# Designing an antibody against a lysine-rich helical face of an Aphanomyces core-binding domain

The target is a core-binding (CB) domain-containing protein from Aphanomyces, and the sequence below may be one domain of it. Its binding site is mostly helical and poses a mixed chemical problem. Lysines crowd one side and call for negative charge, while leucine, valine and aromatic side chains nearby call for nonpolar contact. A binder must satisfy both without burying a charge that has no partner. Everything reported here about structure and binding was computed; nothing was measured.

Target sequence: MTSRSSSTIEEARRNRISEDTRTGYASGINQVVKWAKLVYKNNLLRESSESACGYSLDLSEFSYNDFLEFLVWTVRNKPAIQPGTLSSYRSATKSLYKDHNLAIPDEFT

Starting antibody Fv, the first template: VH: EVQLVESGGGLVQPGGSLRLSCAASGFTFRNSVMVWVRQAPGKGLEWVAFILLGEDDTYYADTMKGRFTISRDNSKNTLYLQMNSLRAEDTAVYYCTRLQYNESVRGVWGQGTLVTVSS VL: DIQMTQSPSSLSASVGDRVTITCSASSSVYDVYWYQQKPGKSPKPWIYRTSNLVSGVPSRFSGSGSGTDFTLTISSLQPEDFATYYCQHMDTETLTFGQGTKVEIK

Computed backbone of the complex, before any changes:
């Protein structure tokens, strides 16, 4: 029996999810990062060579209250935004915590 | 002292190119959202482009897309506007500005640099 | 794209008058910014995020509004207030100015 370890199966699933889902999550994170730059919350950001815009969220500083501020700002500045898009921002943020092996704050669930 | 000084304006023929520079001092340039705004003689203010903290994080007014490129060099505290395929309607004073956000992020405008596009 | 329409385009008023300038957005915006510009000079930041006076702006100026309708008010017009006033909105991808309101002193 050729047994694959569960970590090998998880790596295959993570790689496939990373291709499709990570592109979508990176887009969502980029929107939060753009907001933080625009409203001068640079303390929520860290430089990242892996990000197209040169920045990502600093999860040691970024809080759920910051995420709520982003959502309120977004809805008020983009009144045509779809609820599914707002939900995707939440999912992208949760995925970023997972990628860094951090506990997801309860308020995100 | 917070200061912005534009340079590079002048007379250019239609179809020509110019590169504007804006030297910044007195604030942490790399942390600032920077904007180009123009004003044709006797007209109102018109947004040209802005750039967020990342060098590729650039946005343009629809009428400028494809012809103008905003860029920044954070090591030189300098904002740039590359203008190509210039037309007579691009004649304006071009301002470099940082928008006022709060008491620490104070708004400032440069003196402007005149671009004249004429044959 | 959001359009910002100022009203009136120009006005004349006497020293001491209360002056109100409006700025209407084509769809809801979070905040607007106001600028004062005198002839031959660069614009000056005047009011930021709807209601906050830039340091050094006289207290006779105020800003208010929400949604699509915003105002700049001068409670008692002074001779040095002769200028053109612009409103402005910005989001993560666009920035828009109103067409301006010229204030003239009788």
């Amino acid at each position: 029996m050729t047994s694959r370890s569960s970590s090998t199966i998880e790596e295959a699933r993570r790689n496939r999810i990373s291709e499709d889902t990570r592109t979508g999550y990176a887009s969502g994170i980029n929107q939060v990062v753009k907001w933080a730059k625009l409203v001068y919350k640079n303390n929520l950001l860290r430089e990242s060579s892996e990000s197209a815009c040169g920045y990502s969220l600093d999860l040691s500083e970024f809080s759920y209250n910051d995420f709520l501020e982003f959502l309120v700002w977004t809805v008020r500045n983009k009144p045509a935004i779809q609820p599914g898009t707002l939900s995707s921002y939440r999912s992208a943020t949760k995925s970023l915590y997972k990628d860094h092996n951090l506990a997801i704050p309860d308020e995100f669930t | 002292e917070v200061q912005l000084v534009e340079s590079g304006g002048g007379l250019v023929q239609p179809g020509g190119s110019l590169r504007l520079s804006c030297a910044a001092s007195g604030f942490t340039f790399r942390n600032s959202v920077m904007v180009w705004v123009r004003q044709a003689p006797g007209k109102g203010l018109e947004w040209v482009a802005f750039i967020l903290l990342g060098e590729d994080d650039t946005y343009y007014a629809d009428t400028m897309k494809g012809r103008f490129t905003i860029s920044r060099d954070n090591s030189k505290n300098t904002l740039y506007l590359q203008m190509n395929s210039l037309r007579a309607e691009d004649t304006a004073v071009y301002y470099c500005t940082r928008l006022q956000y709060n008491e620490s992020v104070r708004g400032v405008w440069g003196q402007g640099t005149l671009v004249t596009v004429s044959s | 794209d959001i359009q910002m329409t100022q009203s009136p385009s120009s006005l004349s008023a006497s020293v001491g008058d209360r002056v109100t300038i409006t700025c209407s957005a084509s769809s809801s915006v979070y905040d607007v910014y106001w600028y004062q510009q005198k002839p031959g000079k660069s614009p000056k930041p005047w009011i930021y995020r709807t209601s906050n006076l830039v340091s050094g702006v006289p207290s006779r100026f105020s800003g208010s509004g929400s949604g699509t309708d915003f105002t700049l008010t001068i409670s008692s017009l002074q001779p040095e207030d002769f200028a053109t006033y612009y409103c402005q909105h910005m989001d993560t991808e666009t920035l828009t100015f109103g067409q301006g309101t010229k204030v003239e002193i009788k």

Residues are numbered sequentially along each chain. In the starting model, heavy-chain D57 formed a salt bridge with target K37, and light-chain E93 formed one with target K34. Heavy-chain L52 and L53 lay over the lysine side chains, heavy-chain Y101 and V105 covered target V39 and Y40, and light-chain Y30 sat against target W73 and R76. Each variant below was compared with the current template and replaced it only if it was predicted to bind better.

## 1. Heavy-chain S32L and L99Y

This pair of mutations was computed to be neutral, so the template stayed. S32, in CDR-H1, had only grazed target Y40, and L99, in CDR-H3, had no steady contact. L32 and Y99 both settled against Y40, and Y99 also hydrogen-bonded to the backbone of target L38. However, V33 and Y101 each lost a hydrogen bond, which may have offset the gains.

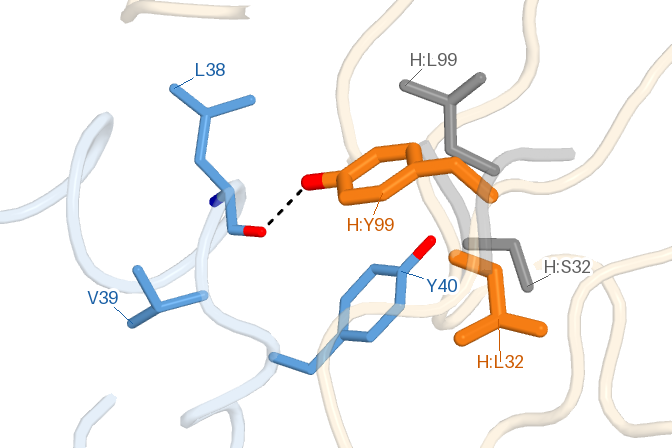
Heavy-chain S32L and L99Y near target L38, V39 and Y40, with the old side chains gray, the new ones orange and the target's residues blue. Throughout, dashed lines are the polar contacts of just the one model drawn; some don't hold up in repeat predictions, and the text doesn't count them.

## 2. Heavy-chain Y101R

Predicted affinity was far lower, and the template was kept. Y101, in CDR-H3, had lain against target V39 and Y40, with its side chain hydrogen-bonded to the V39 backbone. R101 could not be placed reliably. Arginine probably suits this spot poorly because it brings positive charge to a largely nonpolar patch in place of an aromatic ring.

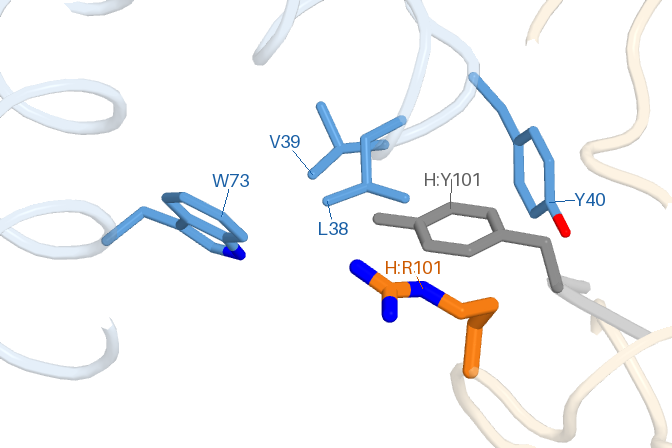
Heavy-chain Y101R near target L38, V39, Y40 and W73.

## 3. Heavy-chain L52F and Y101K

The double variant was computed to be strongly unfavorable and was dropped. L52, in CDR-H2, had rested on target K34 and K37, while Y101 held its place on V39 and Y40. Neither replacement had a dependable position in the model. Lysine at 101 raises the same charge problem as arginine, but the share due to L52F cannot be separated.

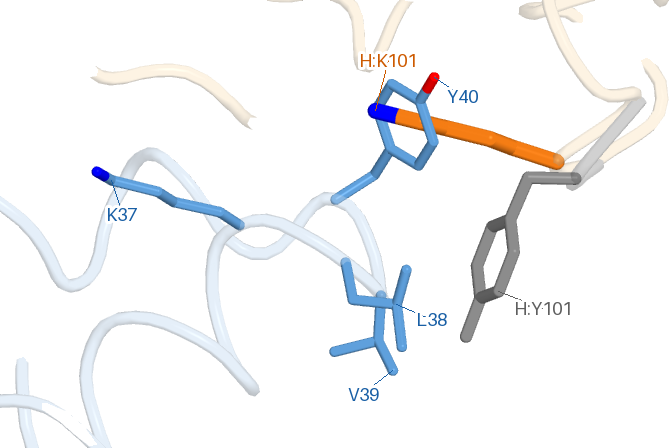
Heavy-chain Y101K, laid onto the earlier design's pose, near target K37, L38, V39 and Y40.

## 4. Heavy-chain D56S

This mutation was computed to be favorable, and the variant became the template. D56, in CDR-H2, had made no steady contact. The S56 side chain hydrogen-bonded to the backbone of target A52, and neighboring L53 gained a backbone hydrogen bond to target K37. Y101 lost its hydrogen bond to V39 but kept its packing. A small polar side chain probably fits here better than a charge without a partner.

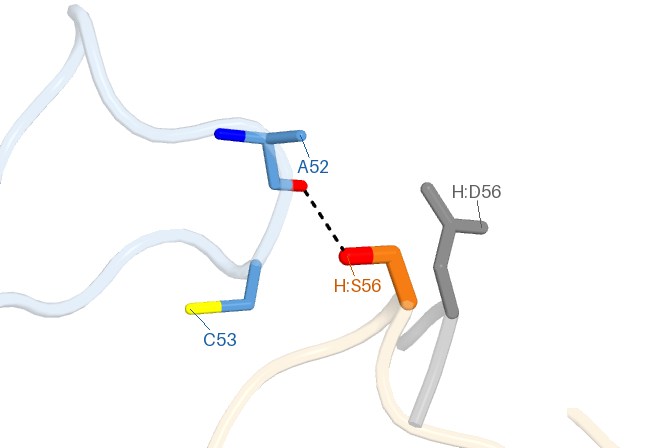
Heavy-chain D56S near target A52 and C53.

## 5. Heavy-chain Y101M and light-chain S28G

Together these mutations brought a large drop in predicted affinity, so the D56S template remained. Y101 had covered target V39 and Y40. S28, in CDR-L1, had touched target P79, and its side chain had hydrogen-bonded to the R76 backbone. Neither new residue was placed with confidence. Methionine is nonpolar but lacks the aromatic ring, and glycine has no side chain to bond with; which loss mattered more is unresolved.

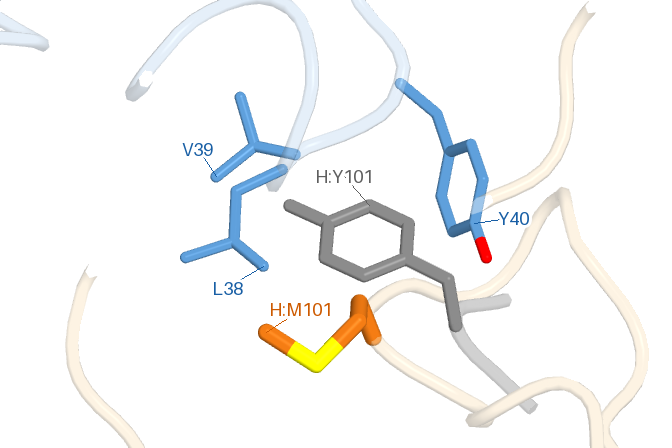
Heavy-chain Y101M near target L38, V39 and Y40.

## 6. Heavy-chain S56R and D57Y

The pair was computed to be highly unfavorable and was not carried forward. In the template, S56 hydrogen-bonded to the A52 backbone and D57 formed its salt bridge with target K37. The model gave no trustworthy position for R56 or Y57. The changes add a positive charge and remove a negative one beside a lysine-rich surface, a likely reason for the loss, though the two effects cannot be divided.

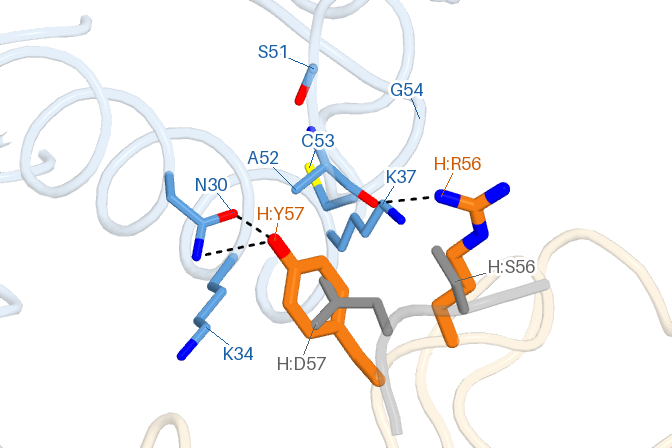
Heavy-chain S56R and D57Y near target N30, K34, K37, S51, A52, C53 and G54.

## 7. Heavy-chain L53P and light-chain E93D

Predicted affinity was essentially unchanged, and the template stayed. L53, in CDR-H2, had touched target K37, N42 and Y55; P53 kept only K37, including the backbone hydrogen bond. In CDR-L3, the shorter D93 lost E93's salt bridge with target K34. Heavy-chain N31 gained contact with N42, which may have compensated in part.

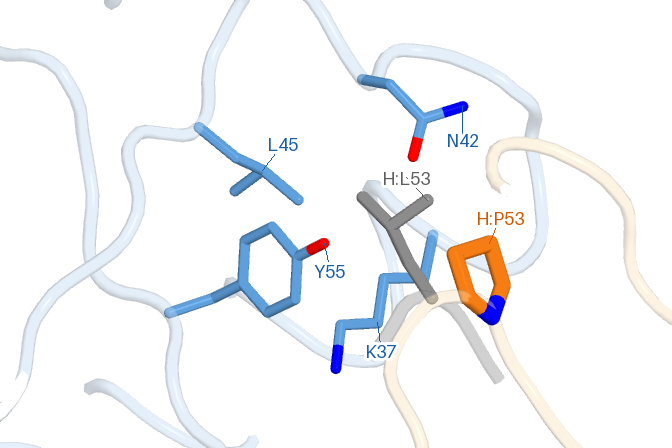
Heavy-chain L53P near target K37, N42, L45 and Y55.

## 8. Light-chain M90I

The mutation was computed to be favorable, and this variant became the new template. Residue 90 is in CDR-L3, and both M90 and I90 rested on target L38, a nonpolar partner for a nonpolar side chain. Heavy-chain Y59 even lost its packing on K34. The contacts therefore do not explain the improvement.

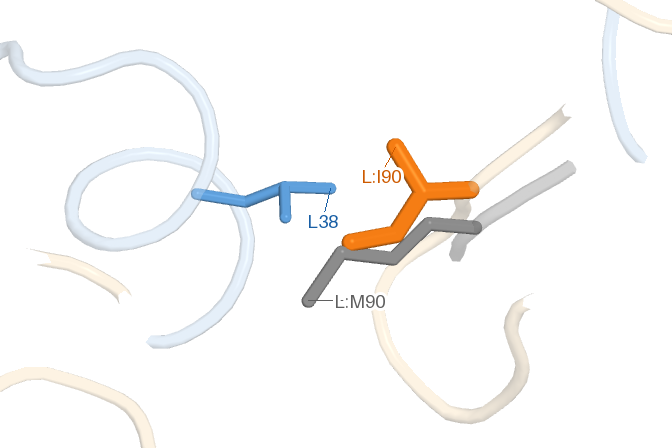
Light-chain M90I near target L38.

## 9. Heavy-chain V105Y

Predicted affinity was lower, so V105 was retained. This CDR-H3 residue lay against target Y40 both before and after the change. The variant even gained contacts elsewhere: Y59 with K34, L99 with Y40 and light-chain T92 with L38. Nothing in these contacts accounts for the loss, though the much larger tyrosine may fit less comfortably.

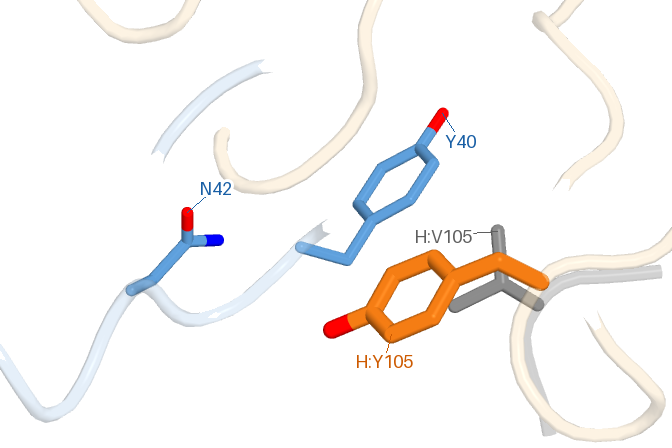
Heavy-chain V105Y near target Y40 and N42.

## 10. Light-chain Y30M

No meaningful change was predicted, and the template was kept. Y30, in CDR-L1, had rested on target W73 and R76 and made a backbone hydrogen bond to N77. M30 gave up that bond but held both packing contacts. Its flexible nonpolar side chain was apparently an adequate substitute.

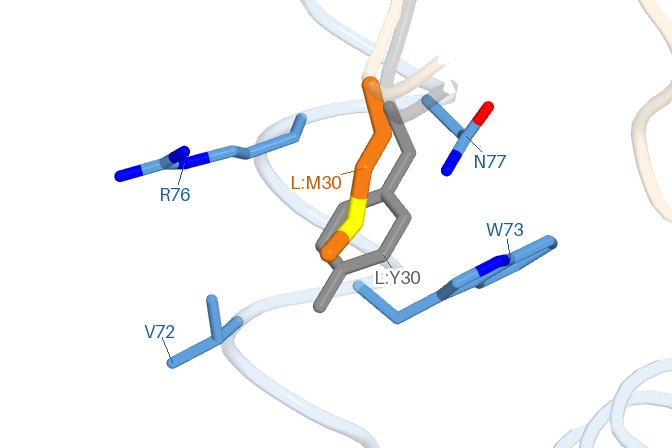
Light-chain Y30M near target V72, W73, R76 and N77.

## 11. Heavy-chain L53A

This variant was computed to be about equal to the template, which stayed in place. A53 kept the packing and backbone hydrogen bond to target K37 but no longer reached N42 or Y55. New contacts arose nearby: N31 with N42, V33 with L38, and the S56 side chain with the C53 backbone. These may have balanced the loss of leucine's bulk.

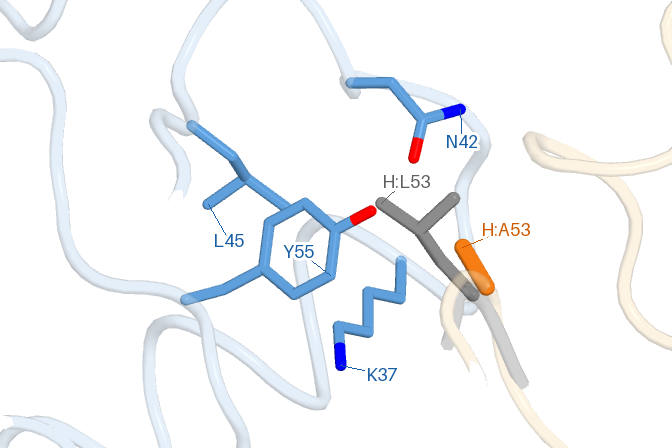
Heavy-chain L53A near target K37, N42, L45 and Y55.

## 12. Light-chain I90P

Predicted affinity fell steeply, and I90 was retained. I90 had packed against target L38, whereas P90 had no reliable position. Proline is nonpolar too, so polarity is not the problem; its rigid ring probably disturbs this part of CDR-L3.

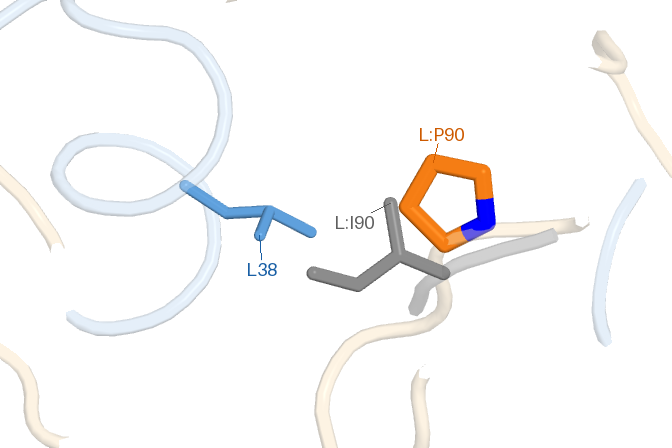
Light-chain I90P, laid onto the earlier design's pose, near target L38.

## 13. Heavy-chain L52M and light-chain E93D

The combination was computed to be strongly unfavorable and was set aside. M52 kept all of L52's contacts, with target K34, K37 and L38. D93 again lost the salt bridge to K34. That loss may contribute, but E93D had been tolerated alongside L53P in an earlier template, so the cause remains open.

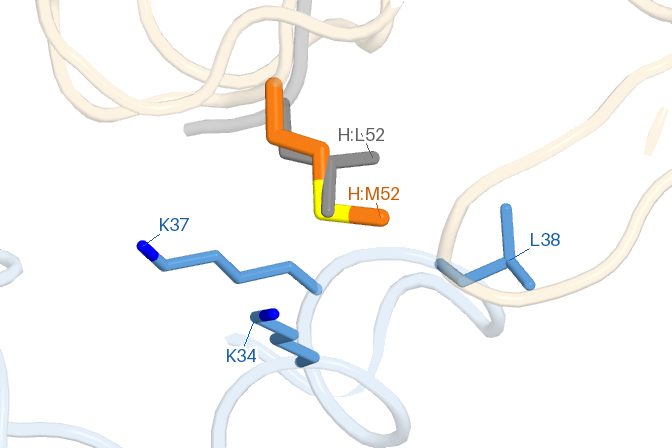
Heavy-chain L52M near target K34, K37 and L38.

## 14. Heavy-chain N31D and L53K

Together these mutations were computed to be favorable, and the variant became the template. N31, in CDR-H1, had made a backbone hydrogen bond to target N42; D31 packed against N42 instead. K53 kept L53's contacts with K37 and Y55, lost N42 and added L45. The long lysine chain may help by reaching L45, but the pair does not show which mutation mattered.

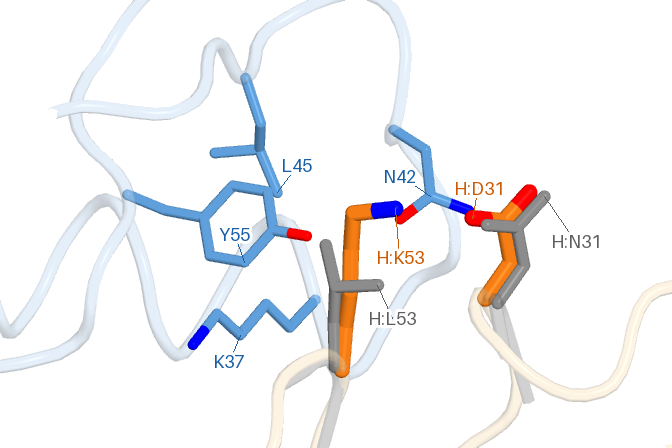
Heavy-chain N31D and L53K near target K37, N42, L45 and Y55.

## 15. Heavy-chain K53P

Predicted affinity was lower, and K53 stayed. P53 kept the packing and backbone hydrogen bond to target K37 but lost L45 and Y55. D31 gained a backbone hydrogen bond to N42, evidently without making up the difference. With D31 present in both designs, the comparison favors lysine over proline here, plausibly because of its longer reach.

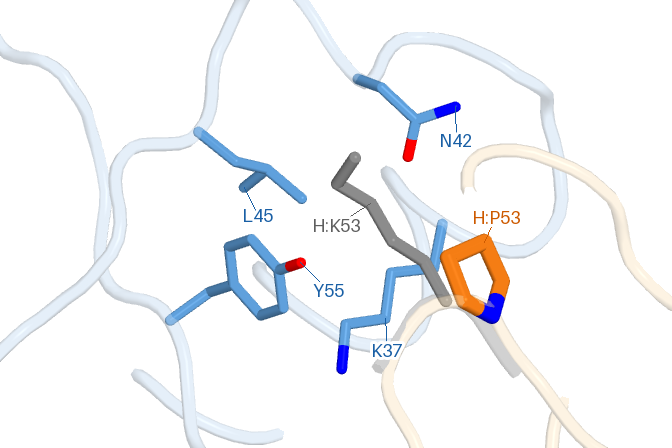
Heavy-chain K53P near target K37, N42, L45 and Y55.

## 16. Light-chain D91W and T92L

This pair was computed to be very unfavorable, and the template was unchanged. Both residues are in CDR-L3. W91 kept contact with target W73 and added T74, N77 and K78; L92 kept K34, W35 and W73 and added L38. Contacts increased, so they do not explain the result. Losing D91's negative charge near a basic surface is one possible factor.

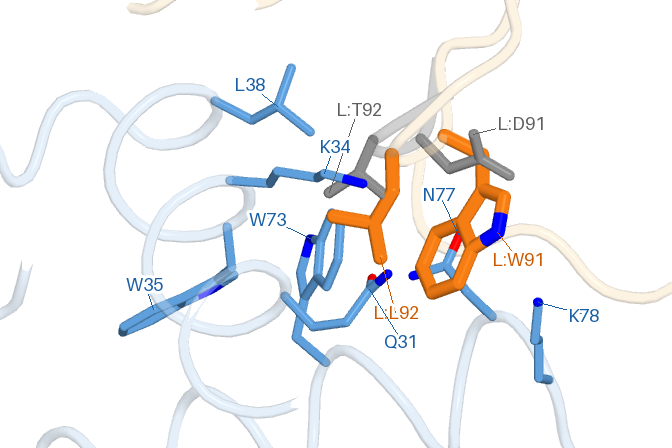
Light-chain D91W and T92L near target Q31, K34, W35, L38, W73, N77 and K78.

## 17. Heavy-chain D57N

Predicted affinity was far lower, so D57 was kept. D57 had packed on target K34 and formed a salt bridge with K37, while N57 could not be placed confidently. Asparagine is close to aspartate in size but uncharged, which points to the negative charge as the feature needed.

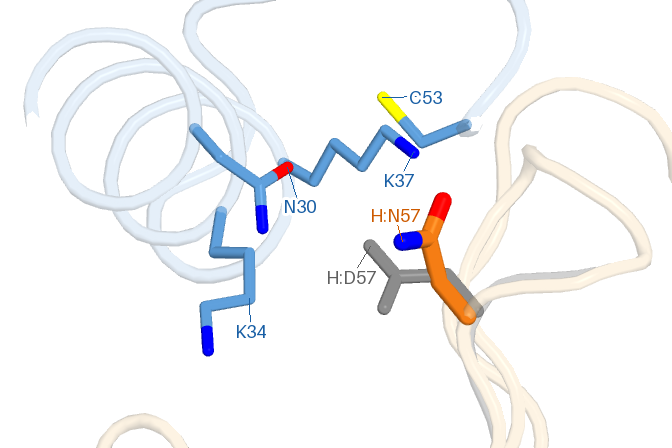
Heavy-chain D57N, laid onto the earlier design's pose, near target N30, K34, K37 and C53.

## 18. Heavy-chain S32A and light-chain Y30R

The double variant was computed to be severely unfavorable and was not adopted. S32 had only brushed target Y40, while Y30 had contacted W73, R76 and N77. Neither new residue had a dependable position. Repulsion between R30 and target R76 is a plausible cause, but S32A was never tested alone.

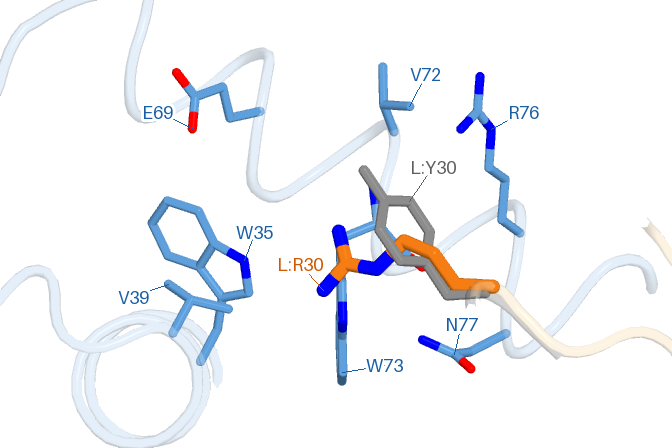
Light-chain Y30R, laid onto the earlier design's pose, near target W35, V39, E69, V72, W73, R76 and N77.

## The best design

The best predicted design was the variant from section 14, carrying heavy-chain N31D, L53K and D56S and light-chain M90I. Its computed affinity was far higher than that of the starting antibody, and its interface was modelled with confidence.

Final antibody Fv: VH: EVQLVESGGGLVQPGGSLRLSCAASGFTFRDSVMVWVRQAPGKGLEWVAFILKGESDTYYADTMKGRFTISRDNSKNTLYLQMNSLRAEDTAVYYCTRLQYNESVRGVWGQGTLVTVSS VL: DIQMTQSPSSLSASVGDRVTITCSASSSVYDVYWYQQKPGKSPKPWIYRTSNLVSGVPSRFSGSGSGTDFTLTISSLQPEDFATYYCQHIDTETLTFGQGTKVEIK

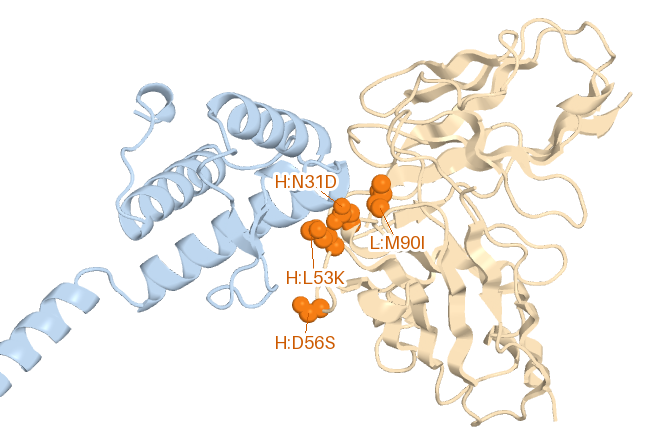
The whole final complex, with the target pale blue, the binder pale orange and the side chains that differ from the start shown as orange spheres.

## What this target wants from a binder

The predictions favor negative charge facing the lysines. Heavy-chain D57 is the clearest case, since even neutral asparagine was costly. Light-chain E93 pairs with target K34, but its importance is uncertain because E93D was tested only in pairs, with mixed results.

Around target L38, V39 and Y40, they favor well-fitted nonpolar and aromatic groups. Heavy-chain Y101 is best left as tyrosine: arginine alone was very unfavorable, and lysine and methionine failed in pairs. Its hydrogen bond to V39 seems dispensable, since D56S improved the prediction without it. V105 was preferred over tyrosine, and at light-chain 90 isoleucine beat methionine, while proline was highly unfavorable. Heavy-chain L52 is a cautious choice, as both replacements were tested only in pairs.

Near the edge, heavy-chain 56 favors small, polar serine over aspartate. Position 53 tolerates several side chains, but a long lysine was preferred to proline. Light-chain 30 accepts tyrosine or methionine, and arginine there is a risk beside target R76.

The patterns to avoid are positive charge at heavy-chain 101, loss of charge at heavy-chain 57, and proline at light-chain 90. Extra contacts alone are a poor guide: V105Y and the D91W and T92L pair both gained some, yet were predicted to bind less well.